Designing a minibinder against a MarR-type protein from Microlunatus

The target was an HTH marR-type domain-containing protein from Microlunatus, a member of a family known for helix-turn-helix DNA binding. The site was mostly helical, with short stretches of loop, and mixed hydrophobic, polar and charged side chains.

Target sequence: MTDEEPAGCDINHPLITLTGLLIEAESALLARINSTLRSAGIATDAFEVLLRLSRSPGGRLRMSALSRQLTITTGGATRMMERLERDGLVRRVPGTADRRVVFAEVTETGRLELQRVIEVHVRDLIDVFTVRLEPDEVAALERGLRALRDSLTPADPAEDDPPE

Starting binder, 79 residues: GFIKDALESFIDFVEENYEFGEDFDEDFLKDLVDEVEEFEEENDDPDDDETLEFIKDAFDEHGSFFALRVFLSFLYLNR

The predicted pose of the binder on its target:
């Protein structure tokens, strides 16, 4: 035992390879998504904000929840919102229960823009995933990635927010 | 140091694999290289974690979270 390498000292360990593949695939996917969204006329940061707001009840999130979901400060979320507000895609509104709370809200224009872009985005994701992988492989990948995310990251910050 | 050099290489990477524009602000990235150099001088050669934290704060203040995500992925792949 004392003259053997530890079990984890294997530069060819398949989990090392798997980790590298995951990061490389993510990098390539990010570039492809960015290219598709730019061709559709929307910045990737803008698309992400619209998507998160539209998936939330009422098409809105507390600014604090938005910043946590994006893993940025409230100041960074504010600057992002300022850019999207110039295009009329979002607005900031006071809360009804507590007017000191500020919400990010998607506008009708923002909802329509997201609807247009999501069709192109989904078509591209279908091409990325379903052309290259069998349905069972896609399902297994989703289960694996969800398991890793759920075990390695804290609960979704939006779920921990107080009620509106 | 290493992180500043990686940021310089990242600008070339963006030029080759992306396009400068709203998601990748070229002027901001080039200015950030200069700011990191000043940070290194003012803080007597900070370690990589300190330098990376400075860069993350700059991306956050600029409101560029996609670009930061791509930069962090780039760092991992080129470490």
């Amino acid at each position: 035992m004392t003259d053997e390498e530890p079990a984890g000292c294997d530069i060819n360990h398949p989990l090392i390879t798997l980790t590298g593949l995951l990061i490389e695939a993510e990098s390539a996917l990010l570039a492809r998504i960015n290219s598709t969204l730019r061709s559709a006329g929307i910045a990737t940061d803008a698309f992400e904000v619209l998507l998160r707001l539209s998936r939330s009840p009422g098409g809105r999130l507390r600014m604090s929840a938005l910043s946590r979901q994006l893993t940025i400060t409230t100041g960074g979320a504010t600057r992002m919102m300022e850019r999207l507000e110039r295009d009329g895609l979002v607005r900031r509104v006071p809360g009804t229960a507590d007017r000191r709370v500020v919400f990010a809200e998607v506008t009708e224009t923002g909802r329509l823009e997201l609807q247009r872009v999501i069709e192109v985005h989904v078509r591209d994701l279908i091409d990325v995933f379903t052309v290259r992988l069998e349905p069972d492989e896609v399902a297994a990948l989703e289960r694996g990635l969800r398991a890793l995310r759920d075990s390695l990251t804290p609960a979704d910050p939006a779920e921990d927010d107080p009620p509106e | 140091g290493f992180i500043k050099d990686a940021l310089e290489s990242f600008i070339d990477f963006v030029e080759e694999n992306y396009e400068f524009g709203e998601d990748f602000d070229e002027d901001f990235l080039k200015d950030l290289v200069d700011e990191v150099e000043e940070f290194e001088e003012e803080n007597d050669d900070p370690d990589d974690d300190e330098t990376l934290e400075f860069i993350k704060d700059a991306f956050d203040e600029h409101g560029s979270f996609f670009a930061l995500r791509v930069f962090l992925s780039f760092l991992y792949l080129n470490r």

Initially, the binder's loop from Tyr18 to Asp23 lay along target Ala31, Asn34, Arg38 and Ala43 to Asp45. The end of its third helix met target Ile72 to Arg83, while its fourth helix reached across to target Leu30, Glu26 and Ile23.

All structures and shifts in binding described here were computed, and none was checked by measurement. Each candidate was made from, and compared with, the best design so far, called the parent.

1. A67P left predicted binding about the same. Ala67, in the binder's fourth helix, had no steady target contact, and proline only grazed target Asp45. Binder Asp23 lost hydrogen bonds to target Thr44 and Asp45, but also escaped the like charge of Asp45, so the effects may have cancelled. The parent stayed.

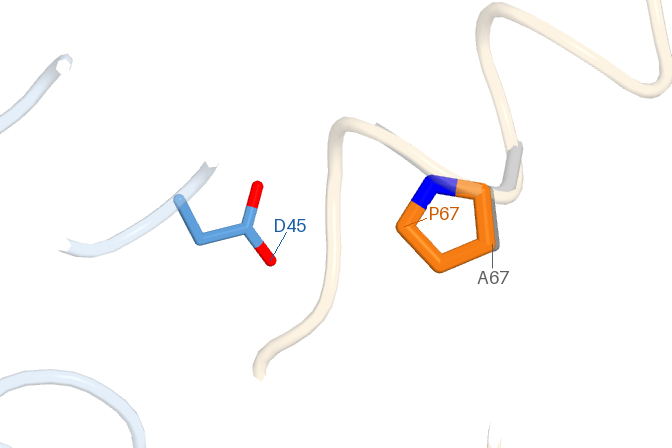
A67P near target Asp45, with the old side chain gray, the new one orange and target residues blue. Dashes in these pictures mark polar contacts in a single prediction; the text follows the consensus of the predictions, so the two can differ.

2. F66Y underperformed in silico and was dropped. Binder Phe66, in the fourth helix, rested against target Leu30, Asn34 and Thr44, with its backbone hydrogen-bonded to Asp45. Tyrosine kept all this and added a hydrogen bond to the Leu30 backbone. The contacts did not explain the decline, though stripping water from a hydroxyl can cost more than a new bond repays.

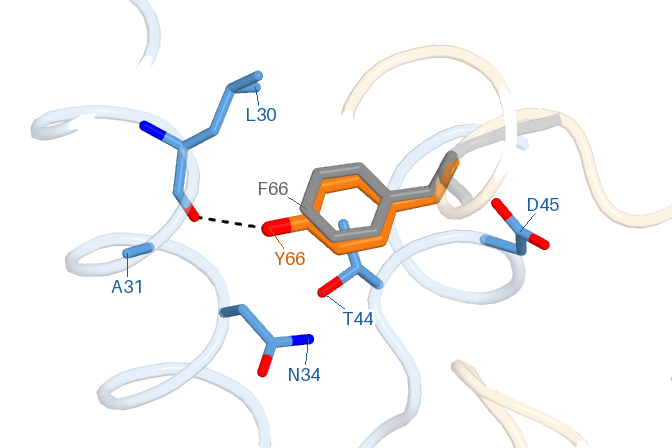
F66Y with target Leu30, Ala31, Asn34, Thr44 and Asp45.

3. V70I was predicted to bind more weakly and was not kept. Val70, also in the fourth helix, only brushed target Leu30. Isoleucine made fuller contact, but binder Ser73 lost its hydrogen bond to target Glu26, suggesting that the extra bulk nudged the helix.

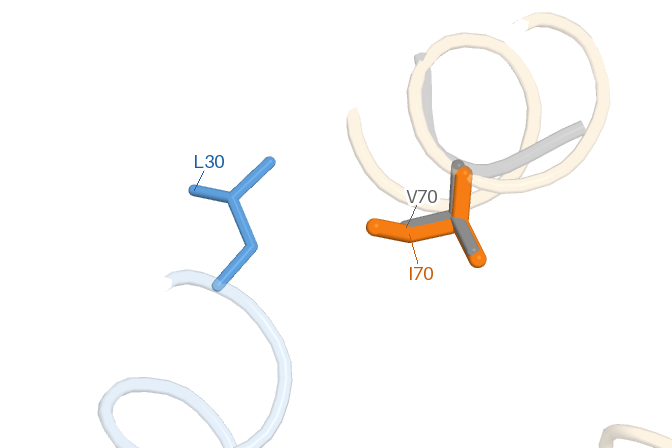
V70I beside target Leu30.

4. E22D was predicted to be tolerated, without displacing the parent. Glu22, in the binder loop, lay against target Ala43, which the shorter aspartate hardly reached. Elsewhere, binder Leu77 gained contact with target Glu24. The Ala43 contact seemed to matter little.

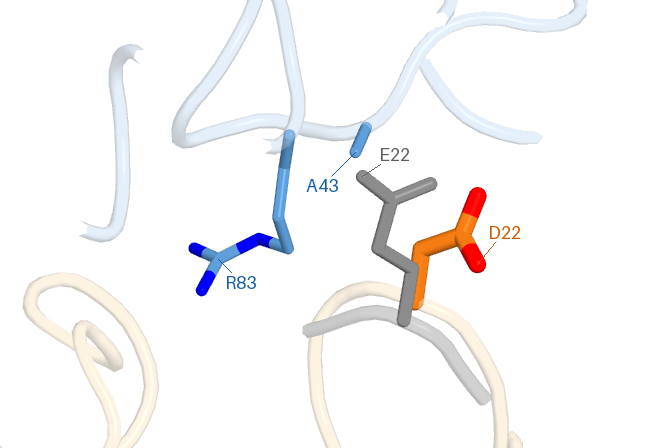
E22D with target Ala43 and Arg83.

5. Y18F was less likely to bind, by the model, and was discarded. Binder Tyr18 sat against target Ala31 and Asn34 and hydrogen-bonded to the Ala31 backbone. Phenylalanine reached Leu30 as well but lost that bond, and contacts from binder Glu19 to target Arg38 and binder Asp60 to target Ile72 fell away. The hydroxyl probably helped position the loop.

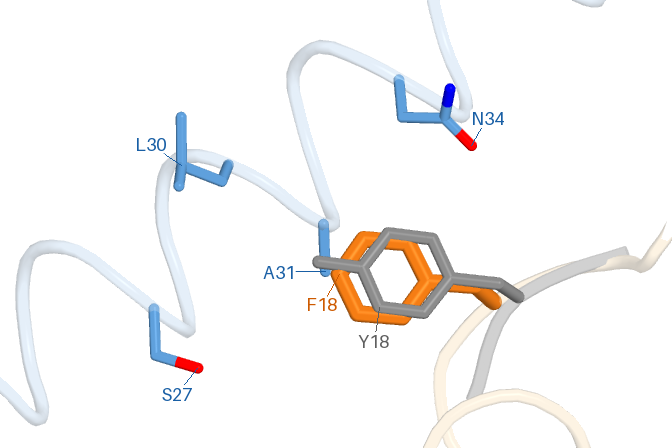
Y18F with target Ser27, Leu30, Ala31 and Asn34.

6. N17F/E19D was predicted to be very damaging and was dropped. Asn17, ending the binder's first helix, had no steady target contact, whereas Glu19 formed a salt bridge with target Arg38. The variant could not be placed reliably. Aspartate may have been too short for the bridge, but the new phenylalanine could equally have been responsible.

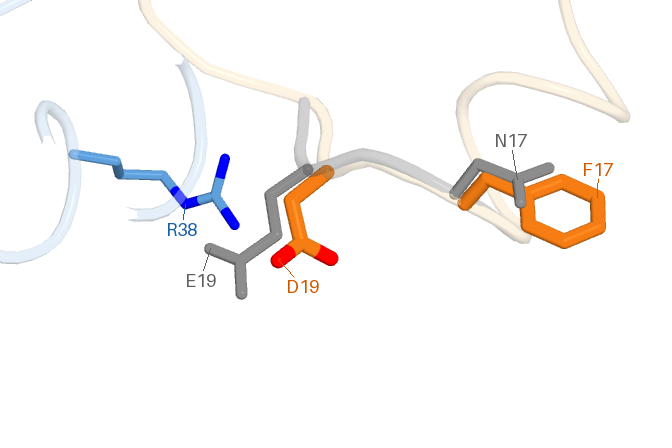
N17F/E19D with target Arg38.

7. D60N/F65L outperformed the parent in silico and replaced it. In the third helix, binder Asp60 had touched target Ile72 and Thr73 and hydrogen-bonded to Thr73 and Gly76; asparagine kept the Ile72 contact and bonded to Thr73 through its own backbone. In the fourth helix, Phe65 had nestled among target Asp45, Glu48, Leu70, Ile72 and Met80, while leucine made just a backbone hydrogen bond to Asp45. Binder His62 lost its bond to target Arg83, but binder Glu61 gained hydrogen bonds to target Thr73 and Gly76 and a salt bridge with Arg79. That rearrangement may have outweighed the lost packing, although neither change could be credited alone.

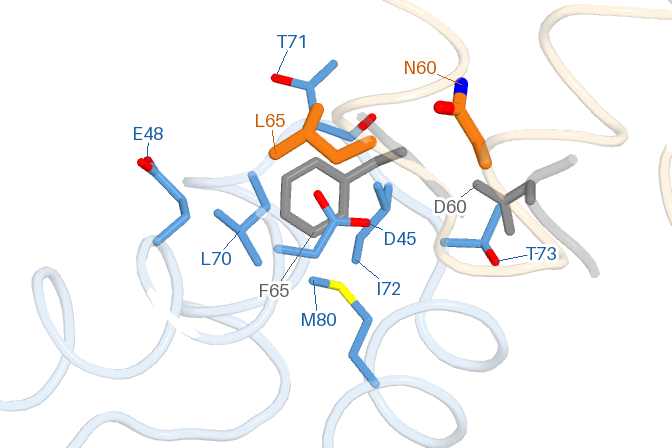
D60N/F65L with target Asp45, Glu48, Leu70, Thr71, Ile72, Thr73 and Met80.

8. F13Y/R69H was predicted to bind more weakly, so the parent stayed. Binder position 13, in the first helix, went from no steady contact to a hydrogen bond with target Ser27. In the fourth helix, His69 kept the arginine's contact with target Leu30 and added a bond to Glu26, and Leu65 reached target Leu70. These gains left the result unexplained; losing a positive charge near acidic target residues was one possible cause.

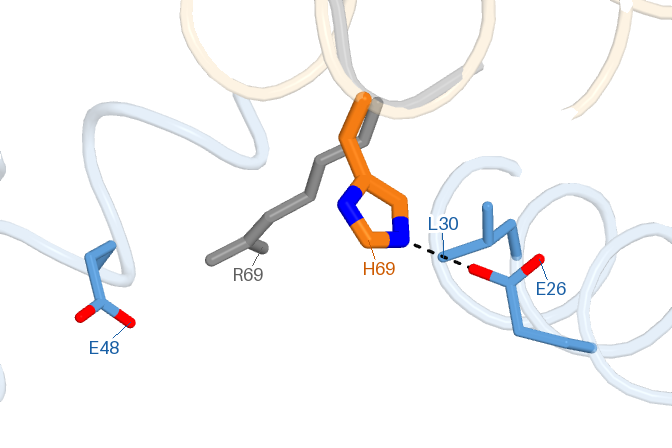
R69H with target Glu26, Leu30 and Glu48.

9. Y76L was predicted to be advantageous and was carried forward with D60N/F65L. Late in the binder's fourth helix, leucine leaned on target Ile23 just as tyrosine had, and neighbouring Leu77 gained contact with target Ser27. A smaller aliphatic side chain plausibly suited the hydrophobic Ile23 and let the helix settle closer.

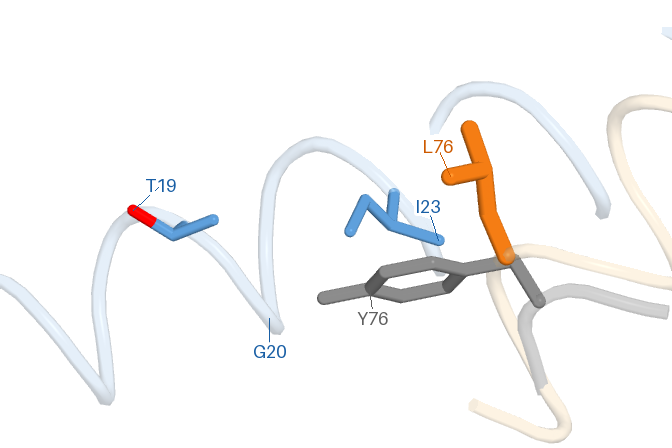
Y76L with target Thr19, Gly20 and Ile23.

10. Y18H/V70I was much less likely to bind, by the model, and was set aside. No dependable pose emerged. The changes removed the binder tyrosine that bonded to target Ala31 and added bulk beside target Leu30. Both positions had already proved sensitive, so either could have contributed.

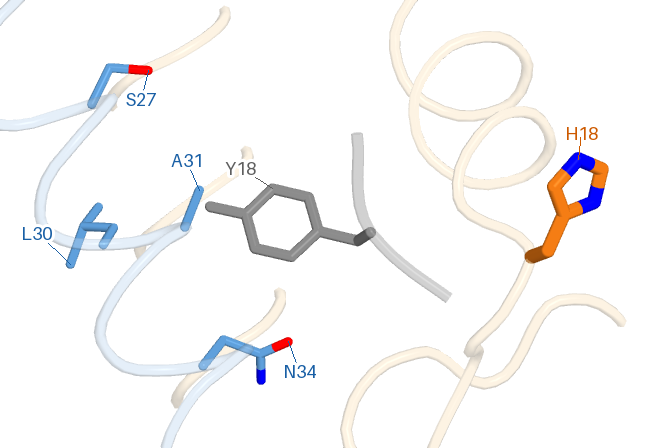
Y18H, laid onto the parent's pose, with target Ser27, Leu30, Ala31 and Asn34.

11. D23K/L65Y underperformed badly in silico and was dropped. Binder Asp23 had hydrogen-bonded to target Asn34 and Thr44 and to the backbone of Thr44 and Asp45, while Leu65 had bonded to Asp45 through its backbone. The variant's position was uncertain. Lysine might seem a better neighbour for Asp45, but its side chain cannot accept hydrogen bonds as a carboxylate does. Tyrosine's effect could not be separated.

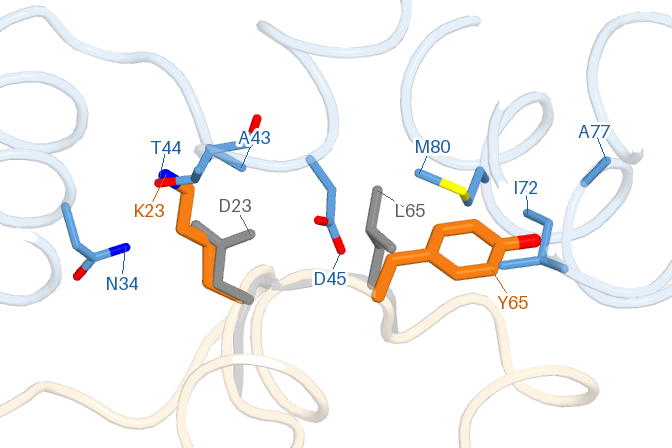
D23K/L65Y, laid onto the parent's pose, with target Asn34, Ala43, Thr44, Asp45, Ile72, Ala77 and Met80.

12. F24H/V70L was predicted to bind far more weakly and was not adopted. Binder Phe24, in the loop, and Val70 had only skimmed target Asn34 and Leu30, respectively, yet the variant found no convincing pose. Such light contacts explained little; the changes may have disturbed the binder's own packing.

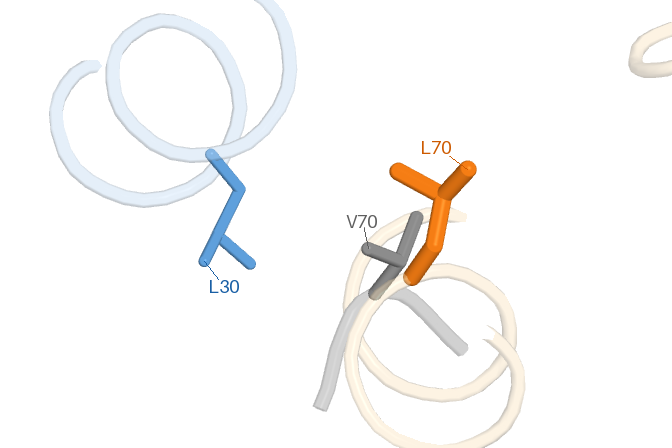
V70L beside target Leu30.

13. E61W was predicted to be highly damaging, and the parent was retained. Tryptophan kept binder Glu61's backbone bonds to target Gly76 and Arg79 and lay against Arg79. However, it gave up the salt bridge with Arg79 and both the hydrogen bond and the packing with Thr73. A large ring was apparently a poor substitute for a carboxylate here.

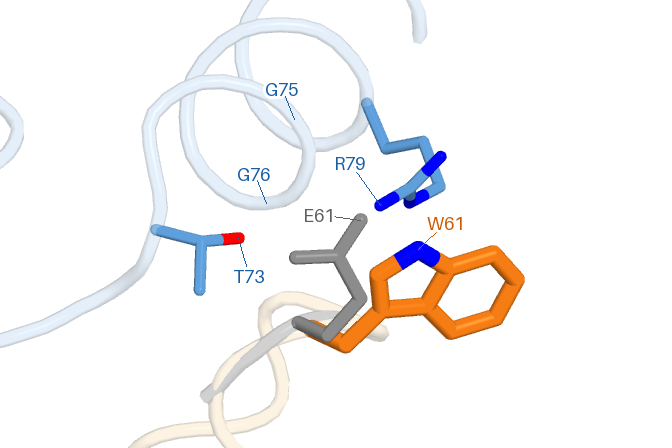
E61W with target Thr73, Gly75, Gly76 and Arg79.

14. D23Y/L76S was far less likely to bind, by the model, and was discarded. It could not be positioned with confidence. Tyrosine replaced the binder aspartate that gripped target Asn34, Thr44 and Asp45, while serine removed the hydrophobic partner of target Ile23. Either loss might have been enough.

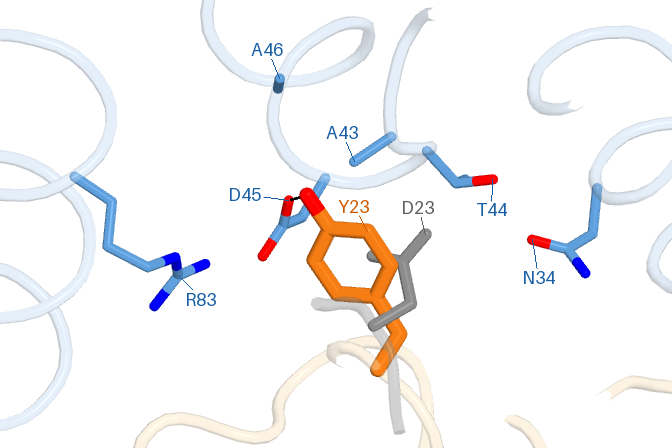
D23Y with target Asn34, Ala43, Thr44, Asp45, Ala46 and Arg83.

15. H62W made little difference in silico, so the parent stood. His62, ending the binder's third helix, had only glancing contact with target Gly76, Arg79 and Arg83. Tryptophan rested against Arg79, as aromatic rings often do with arginine, but brought no clear benefit.

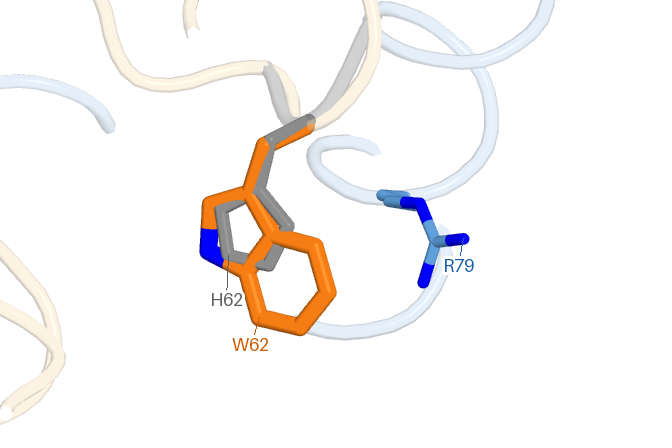
H62W beside target Arg79.

16. E61H/S64N underperformed in silico and was not kept. Binder His61 retained the backbone bonds and still touched target Thr73, but lost the Thr73 hydrogen bond and the Arg79 salt bridge. At binder loop position 64, serine had grazed target Asp45, and asparagine grazed Arg83 too. The parallel with E61W pointed to the missing carboxylate, though S64N was never tested alone.

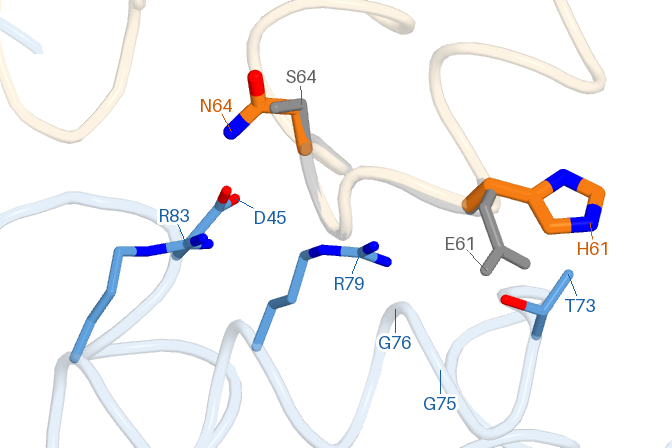
E61H/S64N with target Asp45, Thr73, Gly75, Gly76, Arg79 and Arg83.

17. D23H was predicted to bind much more weakly and was dropped. No reliable complex emerged, and here the change at binder position 23 stood alone. Together with the lysine and tyrosine variants, it suggested that aspartate's compact hydrogen bonding to target Asn34, Thr44 and Asp45 outweighed the nearby like charge.

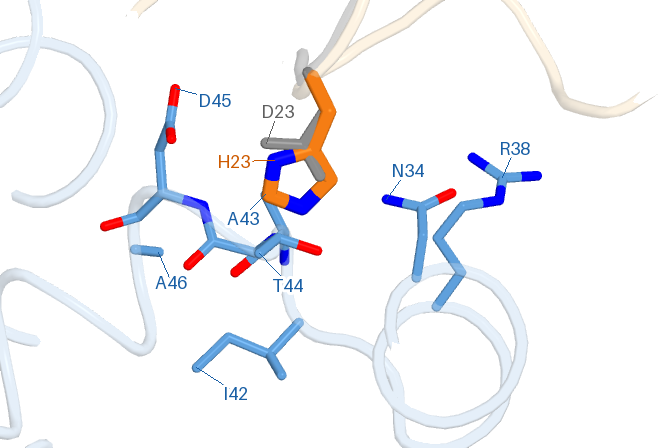
D23H, laid onto the parent's pose, with target Asn34, Arg38, Ile42, Ala43, Thr44, Asp45 and Ala46.

18. F24N was predicted to be severely damaging and was left behind. The variant had no trustworthy pose, although binder Phe24 had scarcely met target Asn34. Since the histidine variant also fared poorly, the hydrophobic ring may have braced the loop carrying Asp23.

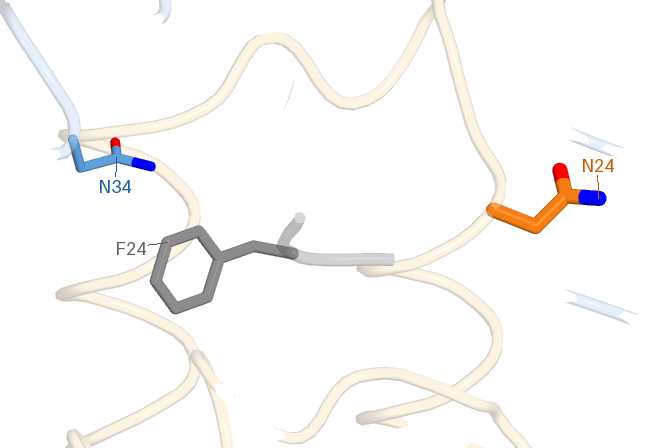
F24N, laid onto the parent's pose, with target Asn34.

The best design was candidate 9, carrying D60N/F65L/Y76L. It was predicted to bind far more tightly than the start, with a confidently modelled interface.

Final sequence: GFIKDALESFIDFVEENYEFGEDFDEDFLKDLVDEVEEFEEENDDPDDDETLEFIKDAFNEHGSLFALRVFLSFLLLNR

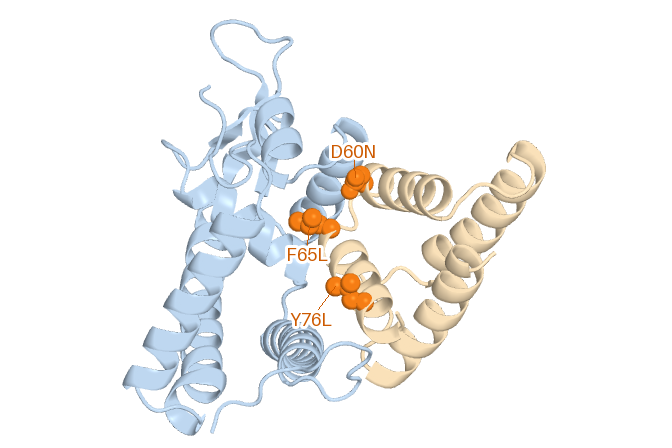
The final complex, with the target pale blue, the binder pale orange and side chains differing from the start as orange spheres.

The predictions favored a binder with well-placed polar anchors: Tyr18 bonding to the target's Ala31 backbone, a small acidic Asp23 at target Asn34, Thr44 and Asp45, and an acidic Glu61 engaging target Thr73 and Arg79. Binder Glu19 paired with target Arg38, though its importance was not isolated, and Asn60 and Leu65 were favored as a pair. Hydrophobic side chains suited the remaining key positions: Phe66 and a modestly sized Val70 near target Leu30, Leu76 and Leu77 against target Ile23, and Phe24 in the binder loop. Binder positions 22, 62 and 67 tolerated the changes tried. The model argued against losing the carboxylates at binder positions 23 and 61, removing the hydroxyl at 18 or adding one at 66, making 24 polar, and enlarging 70.